Substitutions in a nanobody against a GntR-type DNA-binding domain

The target is the HTH gntR-type domain of a protein from a Deltaproteobacteria bacterium; domains of this family are best known as the DNA-binding part of bacterial transcription regulators. The binder is a nanobody, a single antibody domain that makes most of its contacts through three loops, CDR1, CDR2 and CDR3. Residues are counted sequentially along each chain, not by an antibody numbering scheme.

Target sequence: MERISLSEWVYFRLKKAIEGGAIKPGTRLMEVHLARKLGVSRTPVREALLRLVSEGCVKWVPFRGFYVRGEKDGGPLGPQGPARRSP
Starting binder sequence: QVQLQESGGGLVQAGGSLRLSCAASGSTSSILVMGWYRQAPGKEREQVAGIINYRTKSYADSVKGRFTISRDNDTVYLQMNSLKPEDTAVYYCAALLSEDDIDSGEPAYWGQGTQVTVSS

A model of the two together, with the target as the first chain:
């Protein structure tokens, strides 16, 4: 039996793909698309994406969606470092 | 099916603070995202802050370090500190439900807005 949840499984797959370069900076990560591609429901995908946001690998733009953080500007994290719009 | 009502706007001196509130009513059990937009005269409406799952927050660059979003049950707050004349705008509450398309690019529900005026 798997010892990890679906959300953890999705999280590790996405993190590996981002760190390994298979998913490039600036890529939009769409909840519905990823759920379909990975054969899971939307909930574990959302949980994984939010975990990646908390770790600074992904940025969340309210009502717009999730994006892999670019090499420029990092993401719109709270009161961390200087913040500016994407070039 | 969801109604949003803002309060707490008003006139304040530059450097001052205001706290906006937005109460949601109706079918609120599935509200996933709440947030704030603002629109100054002659400008496009812009996203100010959002909160998803009661916990994950994001801010526009222009307000980072000065504004704090928080949510308690069906009420979202925007604490605005160190206000500048450039913050003068109508502030709108916005929401999205868990069944809605989180990738849509737009809120599903809007409040009527509350005026914030920052004088120098």
């Amino acid at each position: 039996m798997e010892r990890i949840s679906l959300s953890e499984w999705v999280y590790f797959r996405l993190k590996k793909a981002i760190e390994g370069g298979a998913i490039k900076p600036g890529t939009r990560l769409m909840e519905v698309h990823l759920a379909r591609k990975l054969g899971v429901s939307r909930t574990p995908v959302r949980e994984a994406l939010l975990r990646l946001v908390s770790e600074g690998c992904v940025k969340w733009v309210p009502f717009r969606g999730f994006y892999v953080r670019g090499e420029k500007d990092g993401g719109p994290l709270g009161p961390q470092g200087p913040a500016r719009r994407s070039p | 099916q969801v109604q949003l009502q803002e309060s707490g706007g008003g006139l304040v001196q530059a450097g001052g603070s205001l706290r906006l509130s937005c109460a949601a009513s109706g079918s609120t059990s599935s509200i996933l995202v709440m947030g704030w937009y603002r629109q100054a005269p002659g400008k496009e409406r812009e996203q100010v802050a959002g909160i998803i799952n009661y916990r994950t927050k994001s801010y526009a660059d222009s307000v980072k370090g000065r504004f704090t979003i928080s949510r308690d049950n069906d009420t979202v707050y925007l604490q605005m500190n160190s206000l500048k004349p450039e913050d003068t705008a109508v502030y709108y509450c916005a929401a999205l439900l868990s069944e809605d398309d989180i990738d849509s690019g737009e809120p599903a529900y809007w409040g009527q807005g509350t005026q914030v005026t920052v004088s120098s």

Every structure here is a computed model, and the effect of each sequence change is inferred from how a structure prediction model rates the interface, not from a measurement.

In the starting model, the binder covers a patch of the target made of helix residues (Glu31, Arg42, Arg46, Leu50), strand residues (Trp60, Arg64, Phe66) and loop residues (Arg28, Met30, Pro62, Phe63). Target Phe63 is the centre of a greasy cluster, touched by binder Val33, Tyr37, Ala94, Leu96 and Pro107. CDR2 lies over target Leu50, Trp60 and Pro62 through Ile52, Asn53, Thr56 and Ser58. The rest of CDR3 reaches the polar side of the patch, where the backbones of Ser98 and Asp100 hydrogen-bond to target Arg42, and Asp103 bonds to target Arg28 through its backbone and to the backbone of target Glu31 through its side chain. This starting design is the first parent sequence.

The binding outcome for isoleucine 51 to tyrosine, with the parent sequence as the point of comparison, is predicted to be a large loss. Ile51, in CDR2, only grazes target Trp60. With tyrosine there, the model no longer settles on a dependable interface, perhaps because the side chain is too large for the space. The parent sequence is kept.

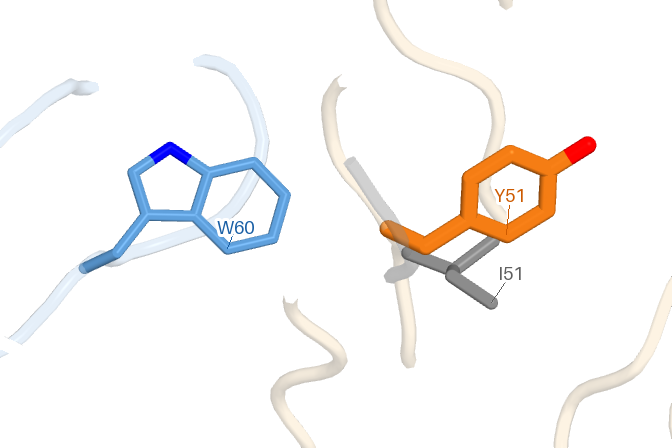
Isoleucine 51 to tyrosine near target Trp60, with the old side chain in gray, the new one in orange and the target residue in blue. Dashes in these pictures mark polar contacts in a single prediction; the text goes by what most predictions agree on, which may be fewer bonds.

Introduced into the binder, serine 98 to glutamate gives a predicted affinity that is improved. This CDR3 residue bonds to target Arg42 through its backbone, and that bond survives the change. The likely benefit is charge: glutamate brings a negative side chain to a region where the target presents arginines. Glu98 is carried forward into the parent sequence.

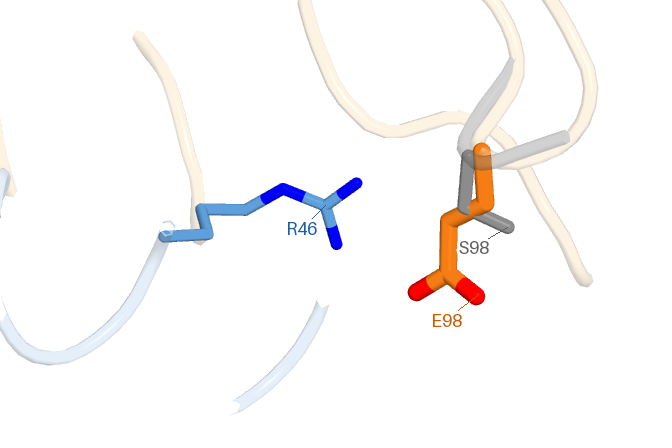
Serine 98 to glutamate near target Arg46, with the old binder laid onto the new pose.

Predicted affinity for the proline 107 to phenylalanine variant goes down sharply. Pro107, near the end of CDR3, rests against target Phe63. Phenylalanine is also greasy, yet the mutant has no trustworthy modelled pose, so greasiness alone is not enough; its greater bulk may be the problem. Proline stays.

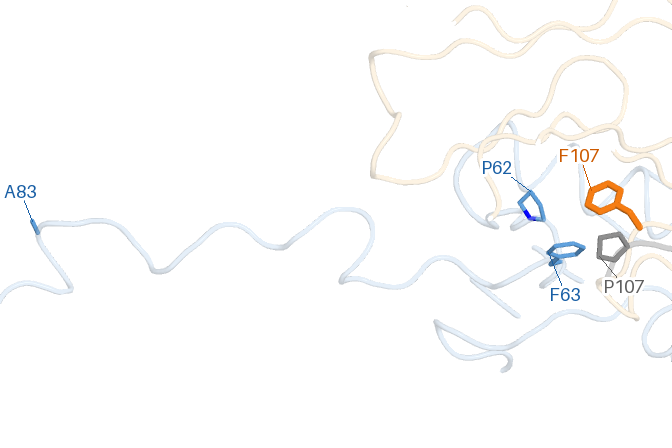
Proline 107 to phenylalanine near target Pro62, Phe63 and Ala83.

The next mutant carries two CDR3 substitutions, leucine 96 to isoleucine and tyrosine 109 to aspartate. The binding outcome for the pair, against the parent sequence, is predicted to be a large loss. Leu96 lies against target Phe63, while Tyr109 has no lasting contact with the target. The predicted interface falls apart, and since the changes came together, neither can be blamed alone. Both are dropped.

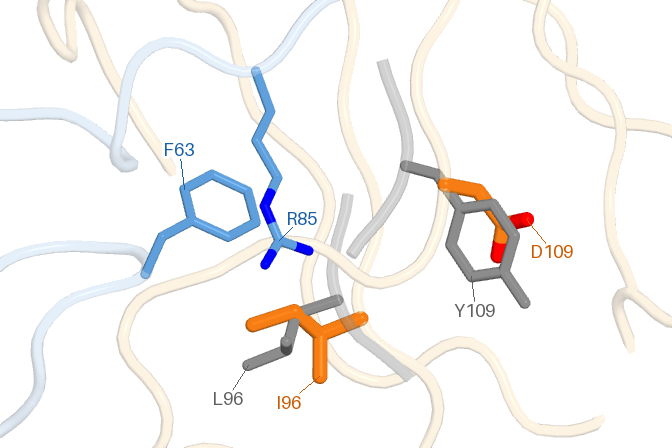
Leucine 96 to isoleucine and tyrosine 109 to aspartate, with target Phe63 and Arg85.

Introduced into the binder, glycine 105 to tryptophan gives a predicted affinity that is severely compromised. Gly105, in CDR3, shares a backbone-to-backbone hydrogen bond with target Phe63. Tryptophan puts the largest natural side chain where there was none, which probably cannot be fitted so close to the target. No reliable pose remains, and the parent sequence keeps its glycine.

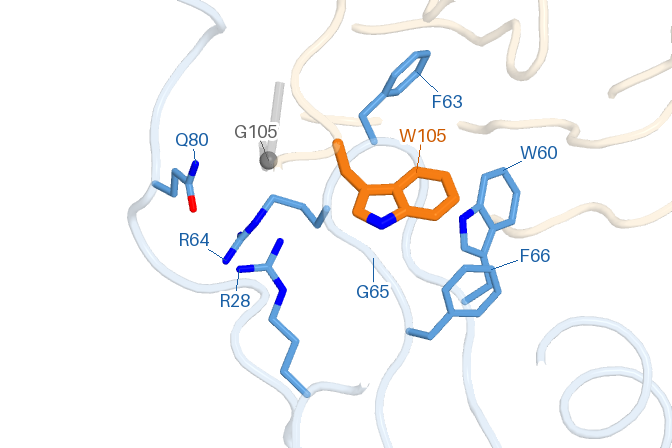
Glycine 105 to tryptophan, laid onto the earlier pose, near target residues including Trp60, Phe63 and Phe66.

Glycine 50 to leucine and serine 58 to glycine, both in CDR2, are made together. Predicted affinity for this double variant goes down by a wide margin. Gly50 sits at the edge of target Trp60 and Pro62; Ser58 touches the same residues and its side chain hydrogen-bonds to the backbone of Trp60. The modelled interface is lost, but this mutant cannot say which change is responsible. Neither is kept.

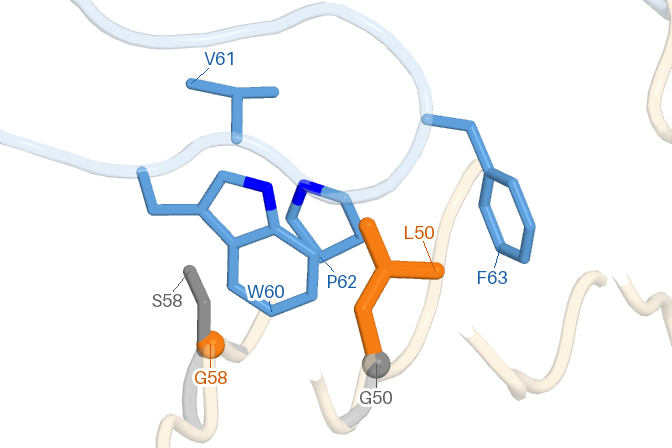
Glycine 50 to leucine and serine 58 to glycine, laid onto the earlier pose, near target Trp60, Val61, Pro62 and Phe63.

The binding outcome for isoleucine 52 to tryptophan, relative to the parent sequence, is predicted to be a large loss. Ile52 fills a space in CDR2 against target Leu50 and Trp60. An aromatic partner for Trp60 might look attractive, but the prediction yields no convincing interface, possibly because tryptophan is too big for a space that suits isoleucine. Isoleucine remains.

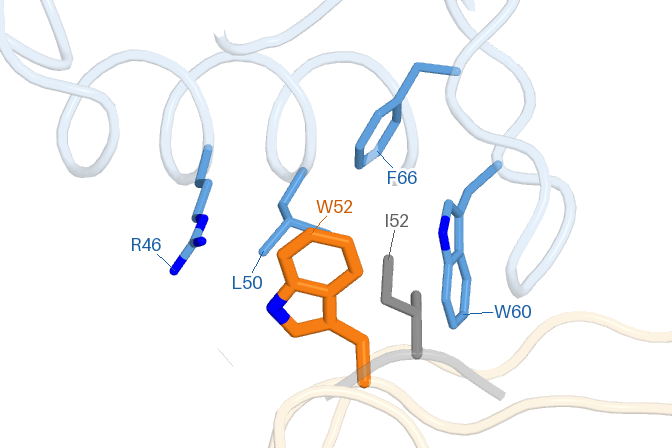
Isoleucine 52 to tryptophan near target Arg46, Leu50, Trp60 and Phe66.

Introduced into the binder, tyrosine 109 to serine gives a predicted affinity that is compromised, though the pose holds. Neither side chain has a steady contact with the target, so the contacts do not explain the loss. Tyr109 is retained.

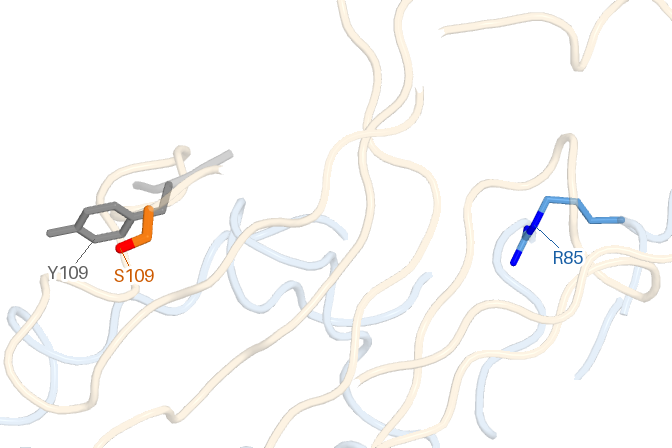
Tyrosine 109 to serine, with target Arg85.

Another double mutant joins glycine 50 to valine in CDR2 with glutamate 99 to tyrosine in CDR3. Predicted affinity for the variant goes down steeply. Gly50 borders target Trp60 and Pro62, and Glu99 lies at the margin of target Arg42. No dependable pose survives, and the two effects cannot be separated. The parent sequence is unchanged.

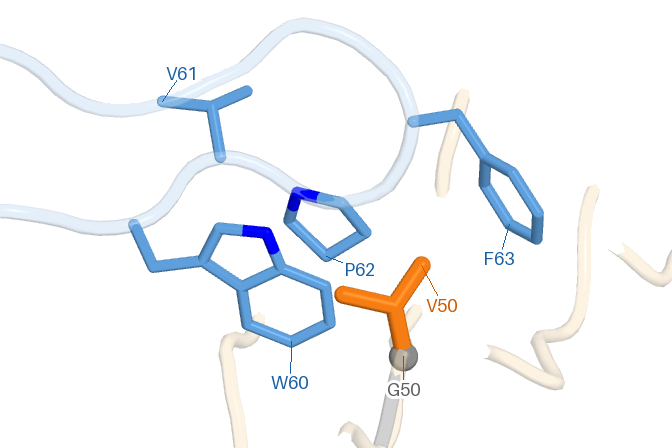
Glycine 50 to valine, laid onto the earlier pose, near target Trp60, Val61, Pro62 and Phe63.

The binding outcome for isoleucine 102 to aspartate, compared with the parent sequence, is predicted to be a loss. In CDR3, Ile102 lies against target Glu31 and Phe66; Asp102 has no steady contact, and the whole pose shifts. Neighbouring Asp101 gains a salt bridge with target Arg42 but also comes close to Glu31, which has the same charge. The simplest inference is that an acid is a poor substitute for a greasy side chain beside Glu31 and Phe66. Isoleucine stays.

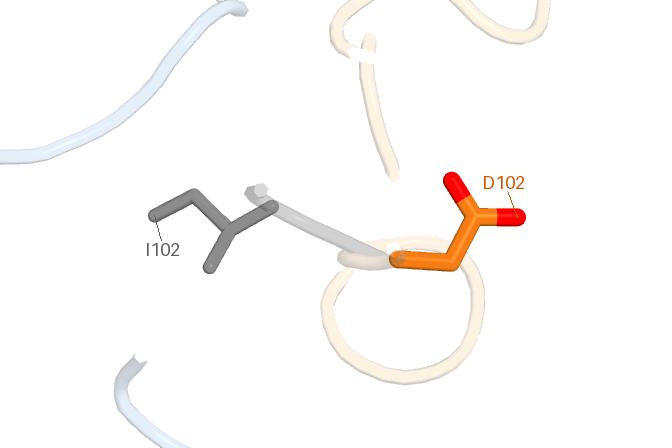
Isoleucine 102 to aspartate, with the old binder laid onto the new pose and no target residue near enough to be drawn.

Introduced into the binder, glutamate 106 to valine gives a predicted affinity that is compromised. Residue 106, in CDR3, pairs with target Phe63 backbone to backbone, and valine keeps that bond. The listed contact is therefore the same before and after, and the reason for the loss is not visible in it. Glu106 is kept.

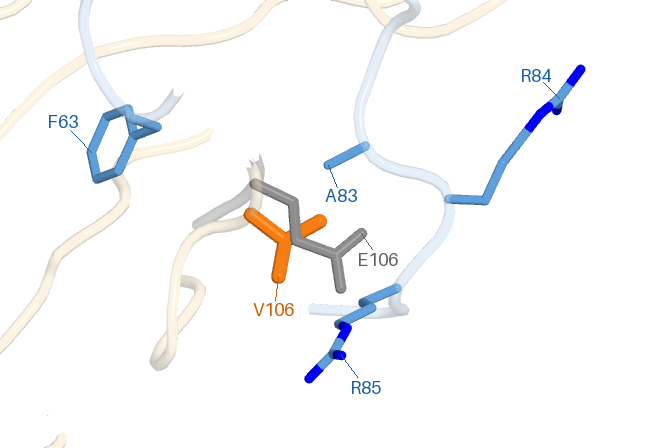
Glutamate 106 to valine near target Phe63, Ala83, Arg84 and Arg85.

Predicted affinity for the glycine 35 to asparagine variant goes down greatly. Gly35, at the end of CDR1, comes just within reach of target Phe63. Asparagine adds a polar side chain where glycine has none, and the model finds no firm pose; crowding is a reasonable guess. Glycine is retained.

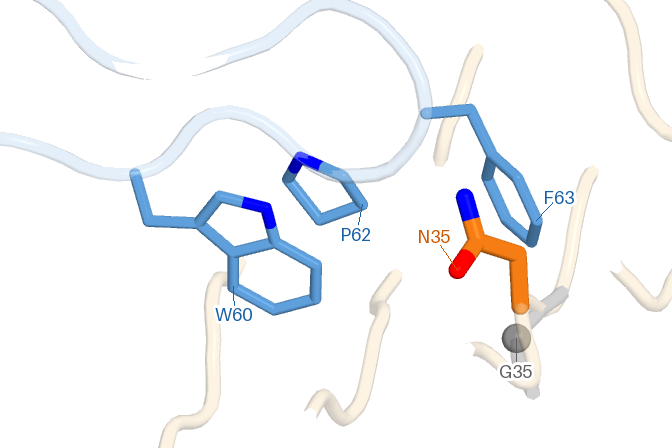
Glycine 35 to asparagine, laid onto the earlier pose, near target Trp60, Pro62 and Phe63.

The binding outcome for serine 58 to tyrosine, measured against the parent sequence in the model, is predicted to be a loss. Tyr58 touches target Trp60, Val61 and Pro62, but the serine side chain's hydrogen bond to the backbone of Trp60 is gone. Elsewhere, binder Asp103 loses its contact with target Glu31 and its bond to the backbone of Val32, and Glu106 loses its backbone pairing with Phe63. The bulky ring may gain local contact at the expense of CDR3. Serine stays.

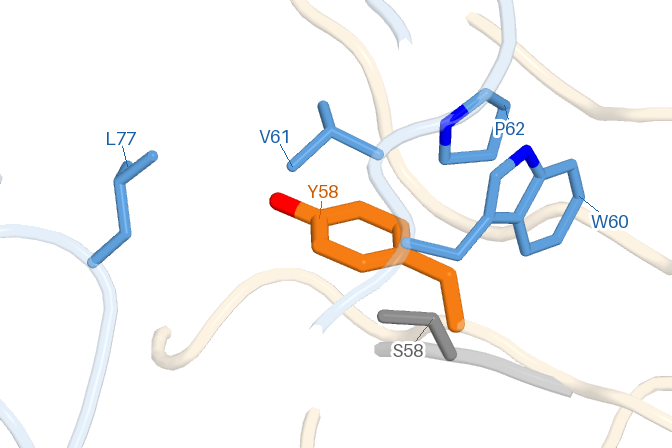
Serine 58 to tyrosine near target Trp60, Val61, Pro62 and Leu77.

Serine 58 to valine in CDR2 is then combined with proline 107 to isoleucine in CDR3. Introduced into the binder, the pair gives a predicted affinity that is badly compromised. The original residues touch target Trp60 and Pro62 at one end and Phe63 at the other. The mutant has no credible interface, and the cause could be either change or both. Neither is carried forward.

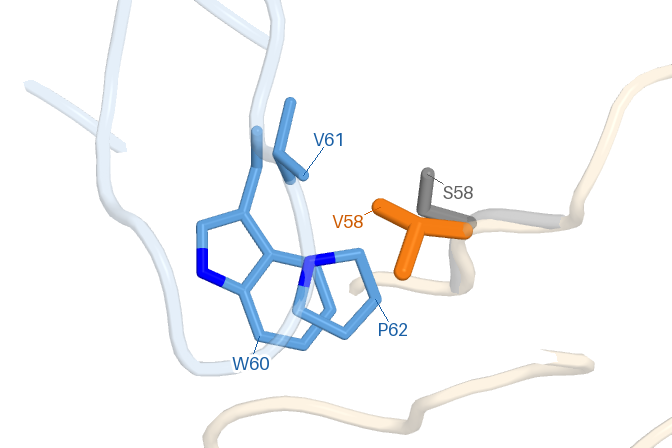
Serine 58 to valine, laid onto the earlier pose, near target Trp60, Val61 and Pro62.

Leucine 32 to proline in CDR1 and serine 58 to glycine in CDR2 make up the next mutant. Predicted affinity for this variant goes up. Leu32 lay against target Arg46, and Pro32 only brushes it; Gly58 gives up the serine's hydrogen bond and keeps just a light touch on Trp60 and Pro62. Binder Ile102 now reaches Arg46, which may compensate in part, but the gain belongs to the pair. Pro32 and Gly58 both join Glu98 in the parent sequence.

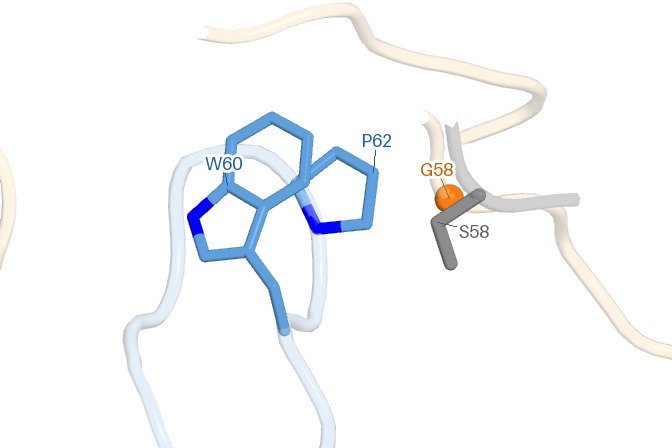
Serine 58 to glycine near target Trp60 and Pro62.

The binding outcome for leucine 97 to serine, with this new parent sequence as the reference, is predicted to be a gain. Residue 97, in CDR3, has no steady target contact before or after. Asp103 gains contact with target Val32, while Asp100 loses its backbone bond to Arg42, Ile102 its contact with Arg46, and Gly105 its backbone pairing with Phe63. These changes do not account for the improvement. Ser97 is carried forward.

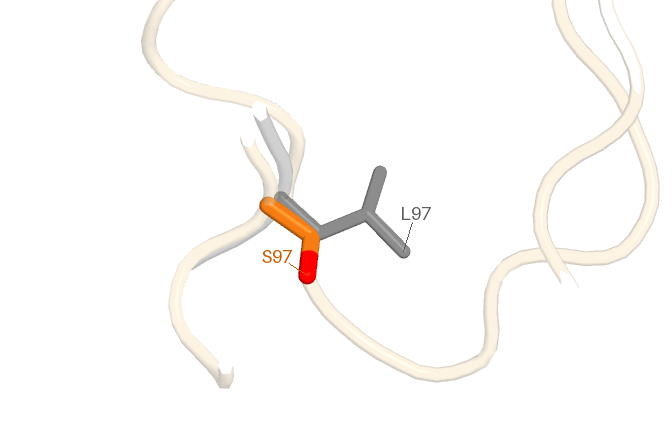
Leucine 97 to serine, with no target residue near enough to be drawn.

Introduced into the binder, lysine 57 to threonine gives a predicted affinity that is conserved. Both side chains only skim target Trp60 from CDR2, which fits a position that matters little to the interface. With nothing gained, lysine is kept.

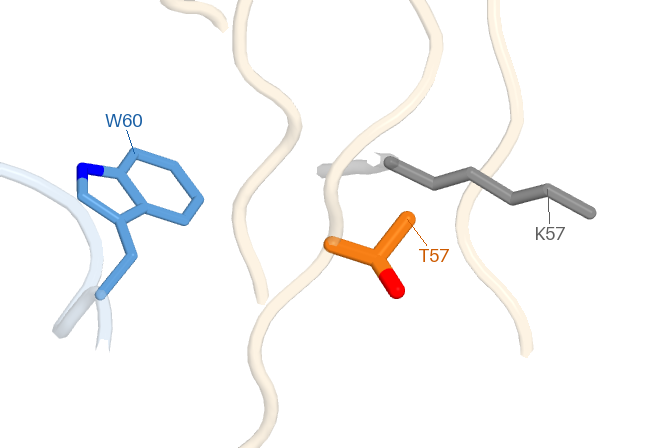
Lysine 57 to threonine near target Trp60.

The best design is therefore the parent sequence carrying Pro32, Gly58, Ser97 and Glu98, and its predicted binding is far better than that of the starting design. In its model, the side chain of Glu98 forms salt bridges with target Arg42 and Arg46, in keeping with the charge argument.

Final binder sequence: QVQLQESGGGLVQAGGSLRLSCAASGSTSSIPVMGWYRQAPGKEREQVAGIINYRTKGYADSVKGRFTISRDNDTVYLQMNSLKPEDTAVYYCAALSEEDDIDSGEPAYWGQGTQVTVSS

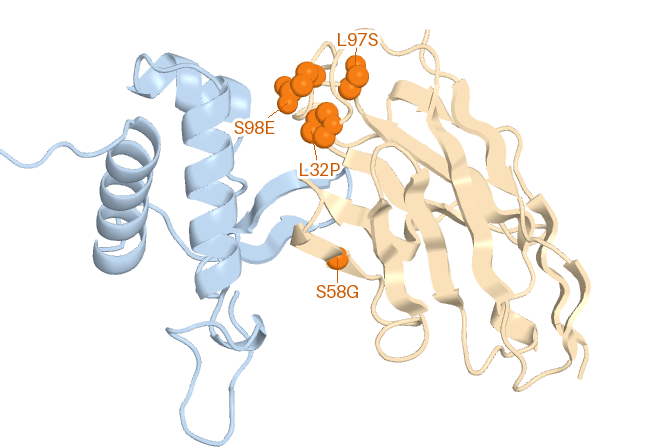
The whole final complex, with the target in pale blue, the binder in pale orange and the side chains that differ from the start as orange spheres.

What the predictions favor for this target is a compact, greasy centre with an acidic edge. Around target Phe63, the interface rests on Val33, Tyr37, Ala94, Leu96 and Pro107. Phenylalanine at 107 is strongly disfavored, and isoleucine at 107 or 96 appears only in failed pairs. Beside target Trp60, Ile52 suits its place and tryptophan does not; Ile51 should not become tyrosine. Glycine is the safer choice at 35 and 105, and probably at 50, where larger residues were tried only alongside other changes.

Position 58 favors a small residue: tyrosine is predicted to weaken binding, and glycine is tolerated in the best design, although its own contribution is not isolated. On the polar side, an acid at 98 suits target Arg42 and Arg46, but acids are not welcome everywhere, since aspartate at 102 loses a greasy contact beside Glu31. Asp103 is worth keeping for its bonds to target Arg28 and to the backbones of Glu31 and Val32. Glu106 and Tyr109 also merit caution, because replacing them is predicted to cost affinity for reasons the contacts do not show; the benefit of Ser97 is equally unexplained. Position 57 appears free to vary, at least between lysine and threonine.